Antibody replacements against a Klebsiella pneumoniae transcriptional regulator

Target, a LysR family transcriptional regulator from Klebsiella pneumoniae (possibly one domain of it): MQMNLFENIKIFIEIVDAGSFAQAAENLQIHRPAVTKALQQLEQESGVRLLQRTTRRLYLTPEGEEFLSSQQTVALPGRRTAGVVRAGPADPRSAAR
Starting antibody, heavy chain (H:) and light chain (L:), each numbered sequentially: VH: EVKLEESGGGLVQPGGSMKLSCVASGFTFSAAIMNWVRQSPEKGLDWVAEIQLNMDELVTHYAESVKGRFTISRDDSKNSVYLQMNNLRPEDTGIYYCTPEINHRMYWGQGTLVTVSA VL: DVVMTQTPLSLPVSLGDQASISCRSSQSVPSSNGIIYLHWFLQKPGQSPKLLIYKGSKLDSGVPERFSGSGSGTDFTLKISRVEAEDLGVYFCSQDSPYSTTFGGGTKLEIK

Predicted complex (target, then binder):
């Protein structure tokens, strides 16, 4: 049971923007395990991997790219339907572009 | 302000060993990806090694040309990164830079010269 | 390894000229969420390289707006709208792949 979905999404965006887990934790002023936990919870709830774990640099999976695009579109009220027209809200994974 | 001070370079014979050091300040050292990059007239800029914290594990990566011969390490209590270089070859000659990456931005020290010559 | 090819190798200019430097990669340069893993550096004579542009097009702090970076995939361009004396030196591009970081061979910006 995760009560702070939006906080986990914020942490995930910072991981991508900062380019590392350690730097994201520093930028957000939180402990490193909290950054790792936020990503793990988000992947568990979405049922997909959002980041490639085995590369020397952070890369989004295709699902991670779709996830961020969908979340950024929904989170910005002035853009609320422009990016998600394809299938409607029947499946969280299909709601990504 | 990011400040970097490399040291430990000098003249060494082929097959020899040398350890480089870099002391850093002006940023949160433990959060940065630390690299070594070298520069020579023949090869230009040539990335050597990195060390970072990835999902709570300290991990290293090496260029193929140095794998098995060089070891990168860090001591966060001293804000320092090191490069142990073994079995040195003439093609390892160059200026070695300590290059932290912070939020996708790479910074460069003044470099320390390593010359591998008989 | 990804080979980065810069052209021209030497670019003679007069002060105030526009300058354009090309960087071409042997493989597509990775990107993620609008972040292009391609960067530009300037090495002035007698100095170490200094960051100019990161993430393909973002200016580092203190870099004048006369600098710009563009491109995607395999083709990237650095432009200087009006060259000043402080801009002279060697420009390098770099890319970050899953396996290594590689650099271009450099483009020397010099006075005619």
């Amino acid at each position: 049971m995760q009560m702070n979905l939006f906080e986990n999404i914020k942490i995930f965006i910072e991981i991508v923007d900062a380019g590392s887990f350690a730097q994201a934790a520093e930028n957000l002023q939180i402990h490193r395990p909290a950054v790792t936990k936020a990503l793990q919870q988000l992947e568990q709830e979405s049922g997909v991997r959002l980041l490639q774990r085995t590369t020397r640099r952070l890369y989004l999976t295709p699902e991670g790219e779709e996830f961020l695009s969908s979340q950024q579109t929904v989170a910005l009220p002035g853009r609320r339907t422009a990016g998600v027209v394809r299938a409607g809200p029947a499946d969280p994974r299909s709601a990504a572009r | 302000e990011v400040k970097l001070e490399e040291s430990g370079g000098g003249l060494v014979q082929p097959g020899g060993s040398m350890k480089l050091s870099c002391v850093a300040s002006g940023f949160t050292f433990s959060a940065a990806i630390m690299n070594w990059v070298r520069q020579s007239p023949e090869k230009g800029l040539d990335w050597v090694a990195e060390i970072q914290l990835n999902m709570d594990e300290l991990v290293t990566h090496y260029a193929e040309s140095v794998k098995g011969r060089f070891t990168i390490s860090r001591d966060d209590s001293k804000n320092s990164v090191y490069l142990q270089m073994n079995n040195l070859r003439p093609e390892d000659t160059g200026i070695y830079y300590c290059t932290p990456e912070i939020n996708h931005r790479m910074y460069w020290g003044q470099g320390t010269l390593v010359t591998v010559s008989a | 390894d990804v080979v980065m090819t810069q052209t021209p190798l030497s670019l003679p200019v007069s002060l105030g000229d526009q300058a354009s430097i090309s960087c071409r990669s042997s493989q597509s340069v990775p990107s993620s969420n609008g972040i292009i893993y391609l960067h530009w550096f300037l090495q002035k004579p007698g100095q170490s390289p200094k960051l100019l542009i990161y993430k393909g097009s973002k200016l580092d702090s203190g870099v004048p707006e006369r600098f710009s970076g563009s491109g995607s995939g395999t083709d990237f361009t650095l432009k200087i709208s009006r060259v000043e004396a402080e801009d002279l030196g060697v420009y390098f591009c770099s890319q970050d792949s899953p396996y290594s970081t590689t650099f271009g061979g450099g483009t020397k910006l010099e006075i005619k």

All structures and binding outcomes here are computed rather than measured, and they could be wrong.

1. The starting antibody is the first working design. How does the H:A31F + H:N35E mutant compare with it, both replacements being in CDR-H1?
Result: The mutant is predicted to bind much worse, so the working design stays. H:A31 packs against target A22, Q23 and E26; H:F31 gives up Q23 and reaches R32 instead. H:N35 only grazes target R57, whereas H:E35 forms a salt bridge with it. Phenylalanine may simply be too bulky for alanine's place, but the pair is not separated.

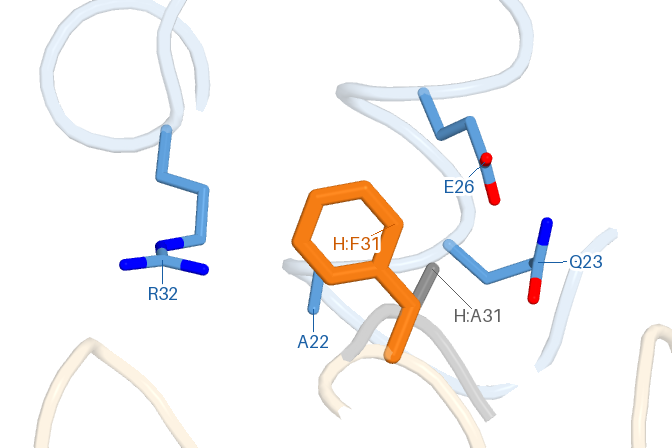
Close-up of H:A31F near target A22, Q23, E26 and R32, with the old side chain gray, the new one orange and the target's residues blue. In every panel, a dashed line is a polar contact in that particular model; the text goes by what most predictions agree on, which may be fewer bonds.

2. What does the H:I33Q + L:P30Y mutant, with one replacement in CDR-H1 and one in CDR-L1, do to the working design?
Result: It is predicted to be damaging, and is not kept. H:Q33, like H:I33, makes only slight contact with target R57. L:Y30 still packs on target Y59 and adds a hydrogen bond to the backbone of L60. Nearby, however, L:S32, L:N33 and L:Y37 lose hydrogen bonds to L60, E65 and L58. The larger tyrosine may disturb these neighbours.

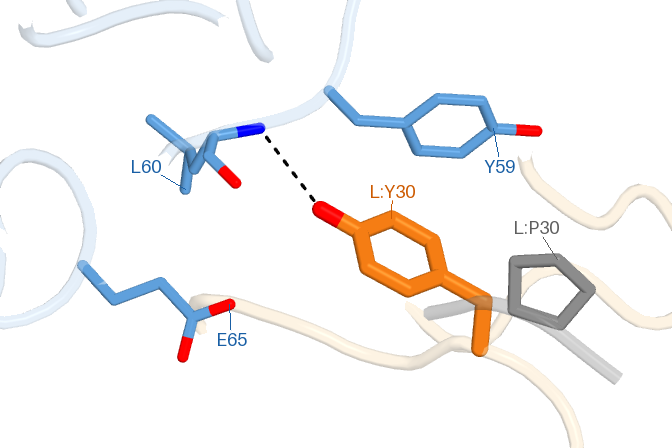
Close-up of L:P30Y near target Y59, L60 and E65.

3. Can H:Q52K in CDR-H2 be combined with L:D96A in CDR-L3?
Result: Predicted binding is much worse, and the working design is unchanged. H:Q52 hydrogen-bonds to the backbone of target R56, and the backbone of L:D96 hydrogen-bonds to Y59. The mutant's modelled placement is too uncertain for its new contacts to be read. One plausible reason is charge: lysine adds a positive group near several target arginines, while L:D96A removes a negative one.

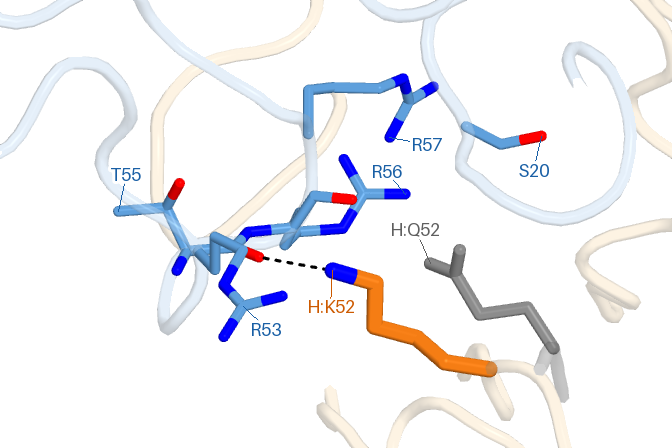
Close-up of H:Q52K near target S20, R53, T55, R56 and R57.

4. How does the working design respond to L:P30N + L:S32I, two replacements in CDR-L1?
Result: This mutant is predicted to bind worse and is dropped. L:P30 packs on target Y59, but L:N30 holds no lasting contact. L:S32 hydrogen-bonds to the backbone of L60 and packs there; L:I32 packs on E65 instead. H:Q52 also loses its bond to R56, and H:H104 its contacts with G19. Isoleucine, being nonpolar, cannot replace serine's hydrogen bond.

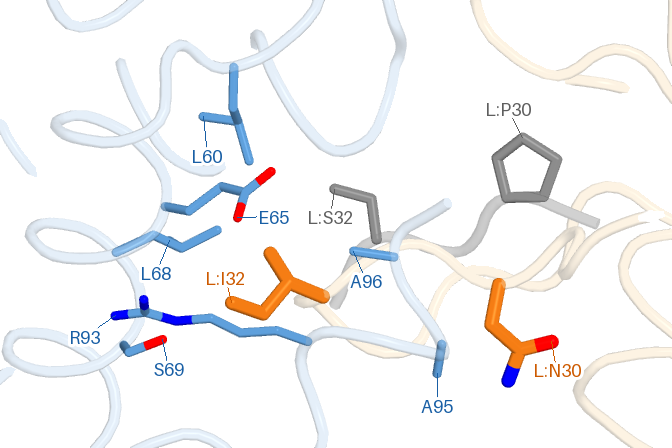
Close-up of L:S32I and L:P30N, the old binder laid onto the new pose, with target L60, E65 and L68 among the residues drawn.

5. What follows from H:S30W in CDR-H1 together with H:H104S in CDR-H3?
Result: The pair is predicted to be tolerated, with binding about level, so the working design is retained. H:S30 hydrogen-bonds to target R32 through both side chain and backbone; H:W30 instead packs on A22, E26 and R32. H:S104 swaps histidine's contacts with G19 for a hydrogen bond to the backbone of A18. Tryptophan's broad surface may offset the lost hydrogen bonds.

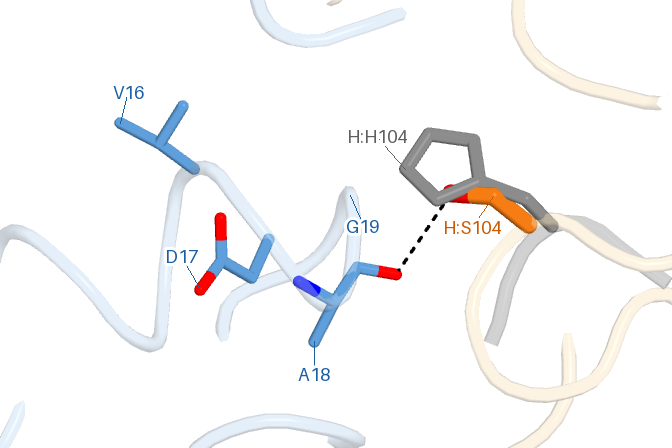
Close-up of H:H104S near target V16, D17, A18 and G19.

6. Does CDR-H2 accept H:L53G + H:D56Q?
Result: The prediction is strongly damaging, and the mutant is set aside. H:L53 packs on target A22 and R32, while H:G53 merely brushes A22. H:D56 hydrogen-bonds to T36; H:Q56 finds no stable partner. H:A31 and H:M55 also lose packing, on E26 and R53. Glycine has no side chain with which to fill leucine's place, a likely part of the loss.

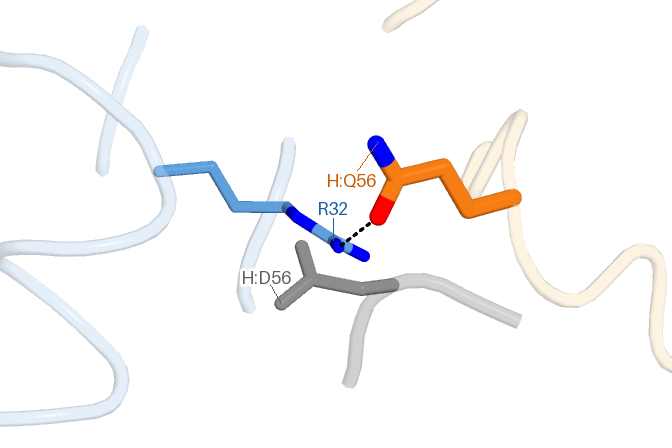
Close-up of H:D56Q, the old binder laid onto the new pose, with target R32 drawn.

7. What is the effect of L:P30L in CDR-L1 plus L:T101Q in CDR-L3?
Result: Worse binding is predicted, leaving the working design in place. L:L30 loses proline's packing on target Y59, and L:Q101 only skims R56, where L:T101 hydrogen-bonds. H:H104 leaves G19 for the backbone of D17, and L:S32 loses its bond to L60. New packing by H:I33 on R57 and H:N54 on F21 apparently does not compensate.

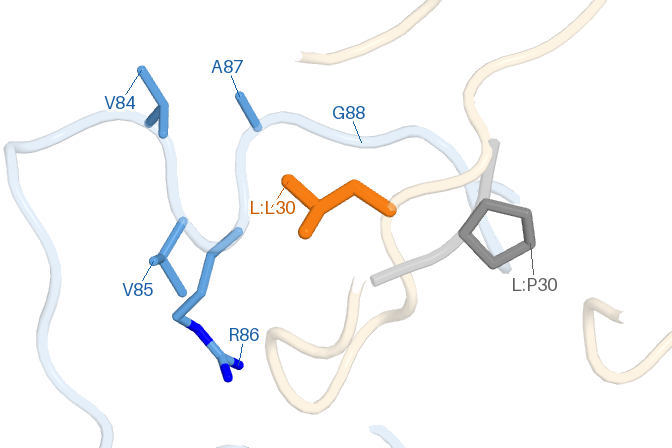
Close-up of L:P30L, the old binder laid onto the new pose, with target V84, V85, R86, A87 and G88 drawn.

8. How does L:P30L fare beside L:S32H, also in CDR-L1?
Result: The mutant is predicted to bind much worse and is not carried forward. L:L30 again loses target Y59. L:H32 gives up L60 but hydrogen-bonds to E65 and packs on it, a reasonable match for a polar ring and an acid. Elsewhere H:A31 loses Q23 and H:H104 loses G19. The new E65 contact seems unable to cover these losses.

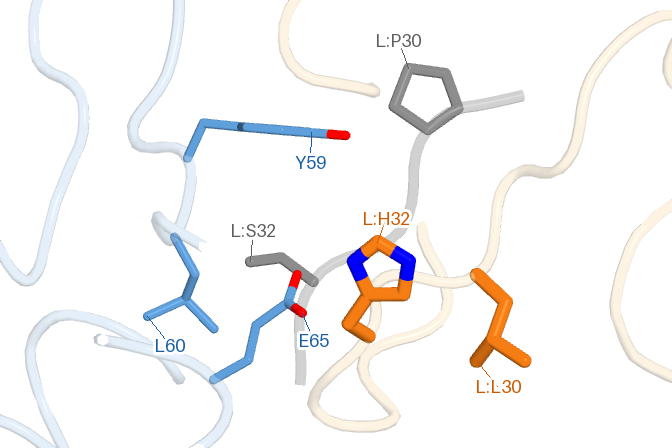
Close-up of L:S32H and L:P30L near target Y59, L60 and E65.

9. What happens with H:T28L in CDR-H1 and L:Y99V in CDR-L3?
Result: The pair is predicted to be damaging, and the working design holds. H:T28 both packs on target E26 and hydrogen-bonds to it; H:L28 keeps only the packing. L:V99 touches R56 as lightly as L:Y99 does. Leucine's nonpolar side chain cannot hydrogen-bond to the acidic E26, which may explain part of the drop.

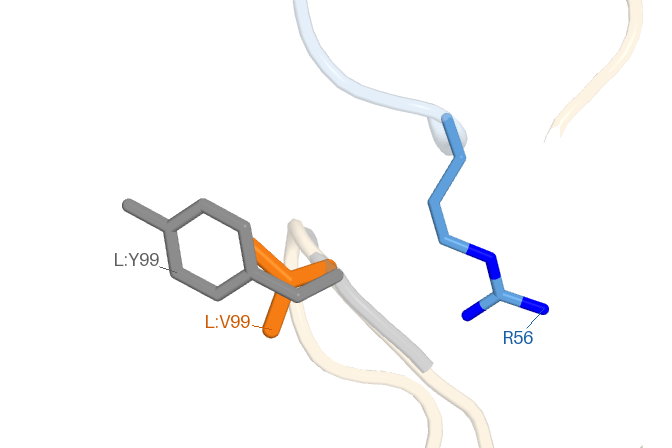
Close-up of L:Y99V near target R56.

10. Can the working design take H:E50L in CDR-H2 with L:T101I in CDR-L3?
Result: It is predicted to bind worse with them, so neither is kept. H:E50 forms salt bridges with target R56 and R57; H:L50 has only a faint contact with R56. L:I101 packs on R56 but loses threonine's hydrogen bond. The likely cost is charge, since leucine cannot pair with arginine, though the two replacements are not tested apart.

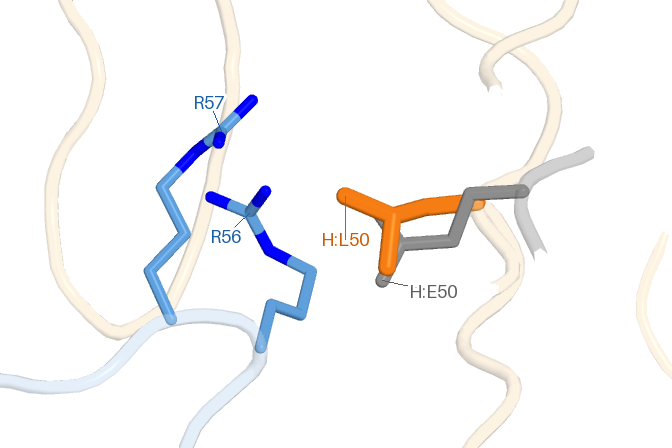
Close-up of H:E50L near target R56 and R57.

11. Do H:S30N in CDR-H1 and H:I102V in CDR-H3 alter predicted binding?
Result: Hardly; the mutant is predicted to be tolerated, and the working design remains. H:N30 keeps both the side-chain and backbone hydrogen bonds to target R32, and H:V102 touches Q23 as slightly as H:I102 does. Both replacements are conservative, one polar for polar and the other nonpolar for nonpolar, which fits the level outcome.

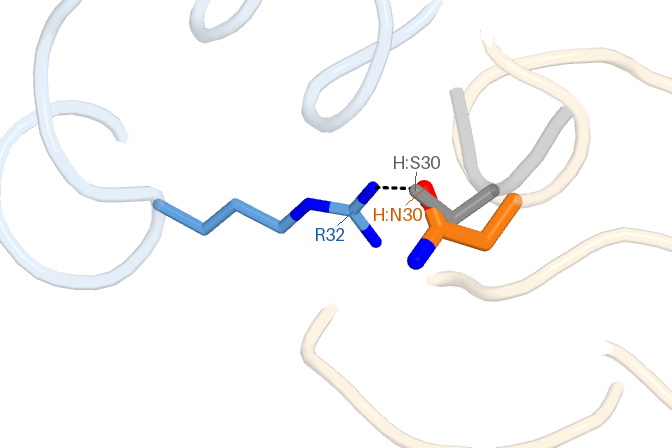
Close-up of H:S30N near target R32.

12. What does H:T28Y in CDR-H1 do alongside L:S100D in CDR-L3?
Result: Predicted binding is worse, and the mutant is discarded. H:Y28 packs on target E26 but lacks threonine's hydrogen bond to it, and neighbouring H:A31 loses its own packing on E26. L:D100 keeps the backbone hydrogen bond to R56, with no salt bridge seen. Tyrosine's size may crowd H:A31.

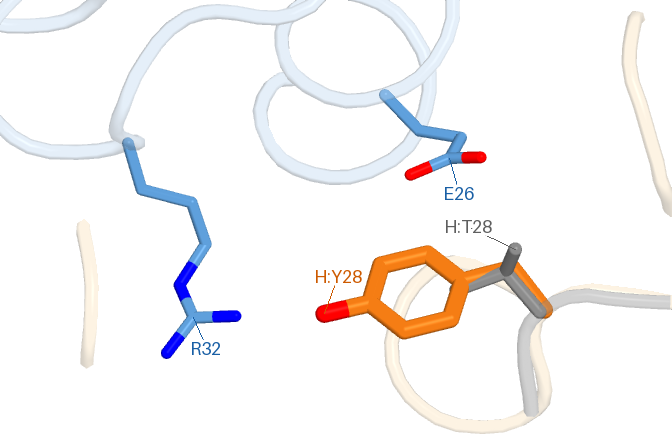
Close-up of H:T28Y near target E26 and R32.

13. How do H:I33L in CDR-H1 and L:Y37W in CDR-L1 perform together?
Result: They are predicted to be damaging, so the working design stands. H:L33 gains packing on target R57. L:W37 packs on R57 and Y59 but loses tyrosine's hydrogen bond to the backbone of L58, and L:N33 loses its backbone bond to E65. Added packing surface apparently does not repay the lost polar contacts.

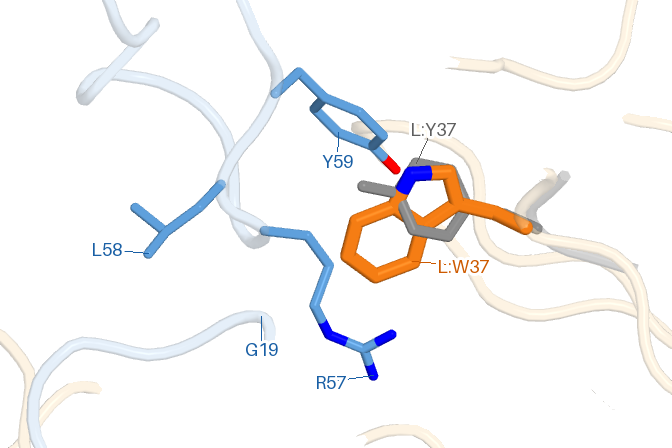
Close-up of L:Y37W near target G19, R57, L58 and Y59.

14. Is H:N103D in CDR-H3 compatible with L:S32M in CDR-L1?
Result: The mutant is predicted to bind worse and goes no further. H:D103 still packs on target Q23 but loses the hydrogen bond to N27. L:M32 packs widely, on V16, L58, Y59 and L60, without serine's hydrogen bond to L60. L:N33 also loses E65. Again, nonpolar contact seems a poor exchange for hydrogen bonds.

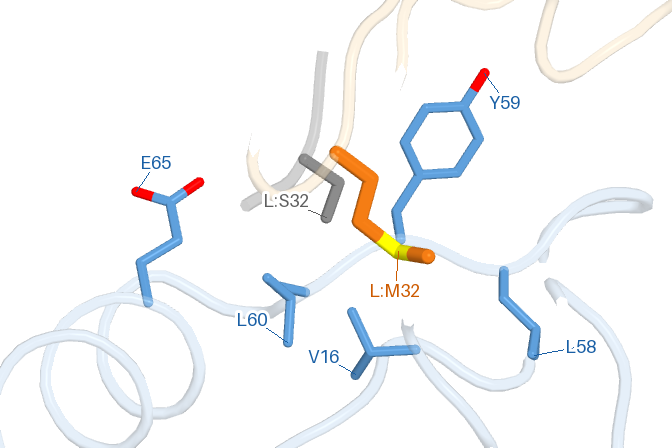
Close-up of L:S32M near target V16, L58, Y59, L60 and E65.

15. What do H:H104M in CDR-H3 and L:N33Y in CDR-L1 bring?
Result: This pair is predicted to be advantageous, and the mutant becomes the working design. H:M104 still packs on target G19 but drops histidine's hydrogen bond. L:Y33 keeps the backbone hydrogen bond to E65 and packs on L68 and Q72, where L:N33 packs on L60 and L68. Tyrosine's larger aromatic surface may help, though credit cannot be divided.

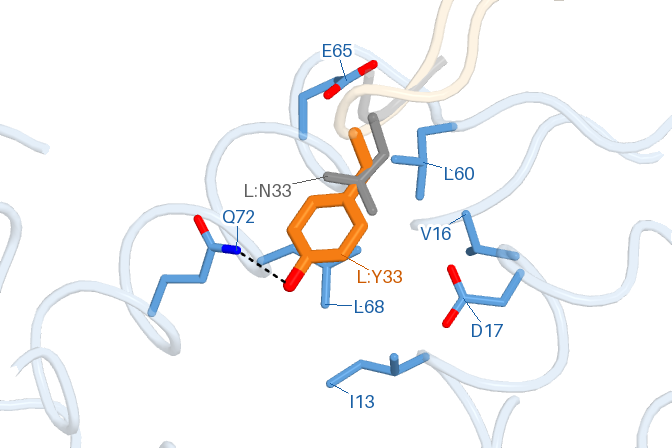
Close-up of L:N33Y, with target V16, E65, L68 and Q72 among the residues drawn.

16. Starting from that new working design, what do L:G34S + L:I35L do in CDR-L1?
Result: The mutant is predicted to bind better and becomes the working design in turn. L:G34 has no lasting contact; L:S34 packs on target V16 and D17 and hydrogen-bonds to D17. L:L35 keeps V16 and adds L58 and Y59. L:S32 and L:Y33 lose hydrogen bonds to L60 and E65. The fuller polar and nonpolar contacts plausibly outweigh that, as a pair.

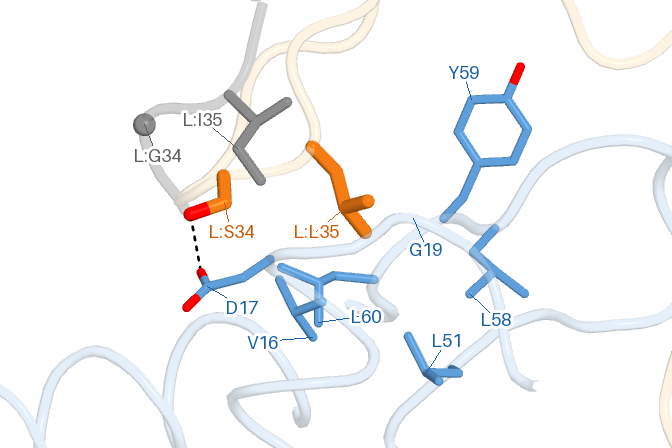
Close-up of L:I35L and L:G34S, with target V16, D17, L58 and Y59 among the residues drawn.

17. Does the latest working design accept L:S100W + L:T101Q in CDR-L3?
Result: Worse binding is predicted, and the working design is unchanged. L:W100 loses serine's backbone hydrogen bond to target R56, and L:Q101 loses threonine's side-chain one; both now barely reach it. L:D96 gains a salt bridge with R56, but L:S34 loses packing on V16 and D17. Tryptophan's bulk may disturb this loop.

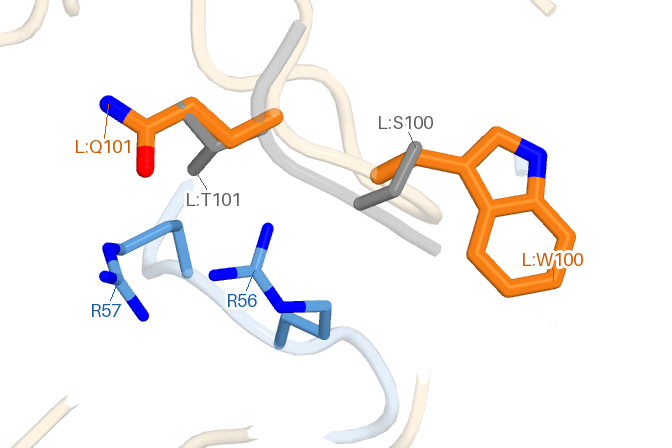
Close-up of L:T101Q and L:S100W near target R56 and R57.

The overall best is the mutant from trial 16, carrying H:H104M, L:N33Y, L:G34S and L:I35L. It is predicted to bind far better than the starting antibody.
Final antibody, heavy and light chains: VH: EVKLEESGGGLVQPGGSMKLSCVASGFTFSAAIMNWVRQSPEKGLDWVAEIQLNMDELVTHYAESVKGRFTISRDDSKNSVYLQMNNLRPEDTGIYYCTPEINMRMYWGQGTLVTVSA VL: DVVMTQTPLSLPVSLGDQASISCRSSQSVPSSYSLIYLHWFLQKPGQSPKLLIYKGSKLDSGVPERFSGSGSGTDFTLKISRVEAEDLGVYFCSQDSPYSTTFGGGTKLEIK

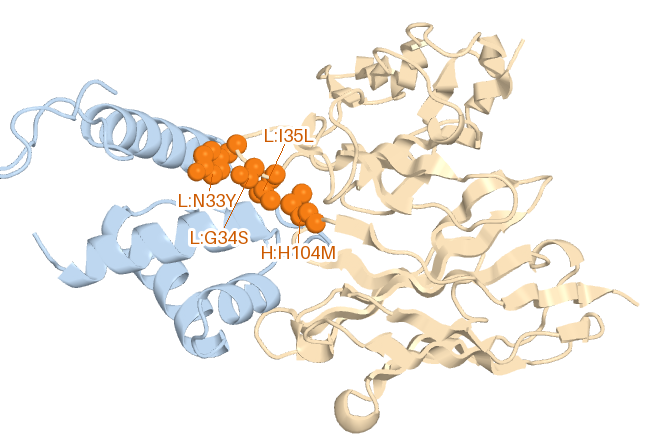
The whole final complex, target pale blue and binder pale orange, with the side chains that differ from the start as orange spheres.

What this target wants from a binder, as far as the predictions go, is acidic and polar groups for its arginines and a well-packed CDR-L1. At H:50 they favor an acid facing target R56 and R57; H:E101, never varied, also pairs with R57. H:T28 suits E26 by hydrogen-bonding as well as packing, H:A31 is best left small, and H:L53 offers nonpolar bulk. H:S30 is permissive, accepting asparagine or tryptophan, and H:104 accepts serine or methionine in the pairs tried.

In the light chain, the favored set is tyrosine at 33 against L68 and Q72, serine at 34 against D17, and leucine at 35 against V16, L58 and Y59. Proline at 30, serine at 32, tyrosine at 37, and serine and threonine at 100 and 101 are best kept, since every mutant that changes them is predicted to bind worse. What to avoid is added positive charge near the arginines, and trading hydrogen bonds for nonpolar contact at L:32 or L:101. Because every trial changes two residues, these position-by-position lessons remain tentative.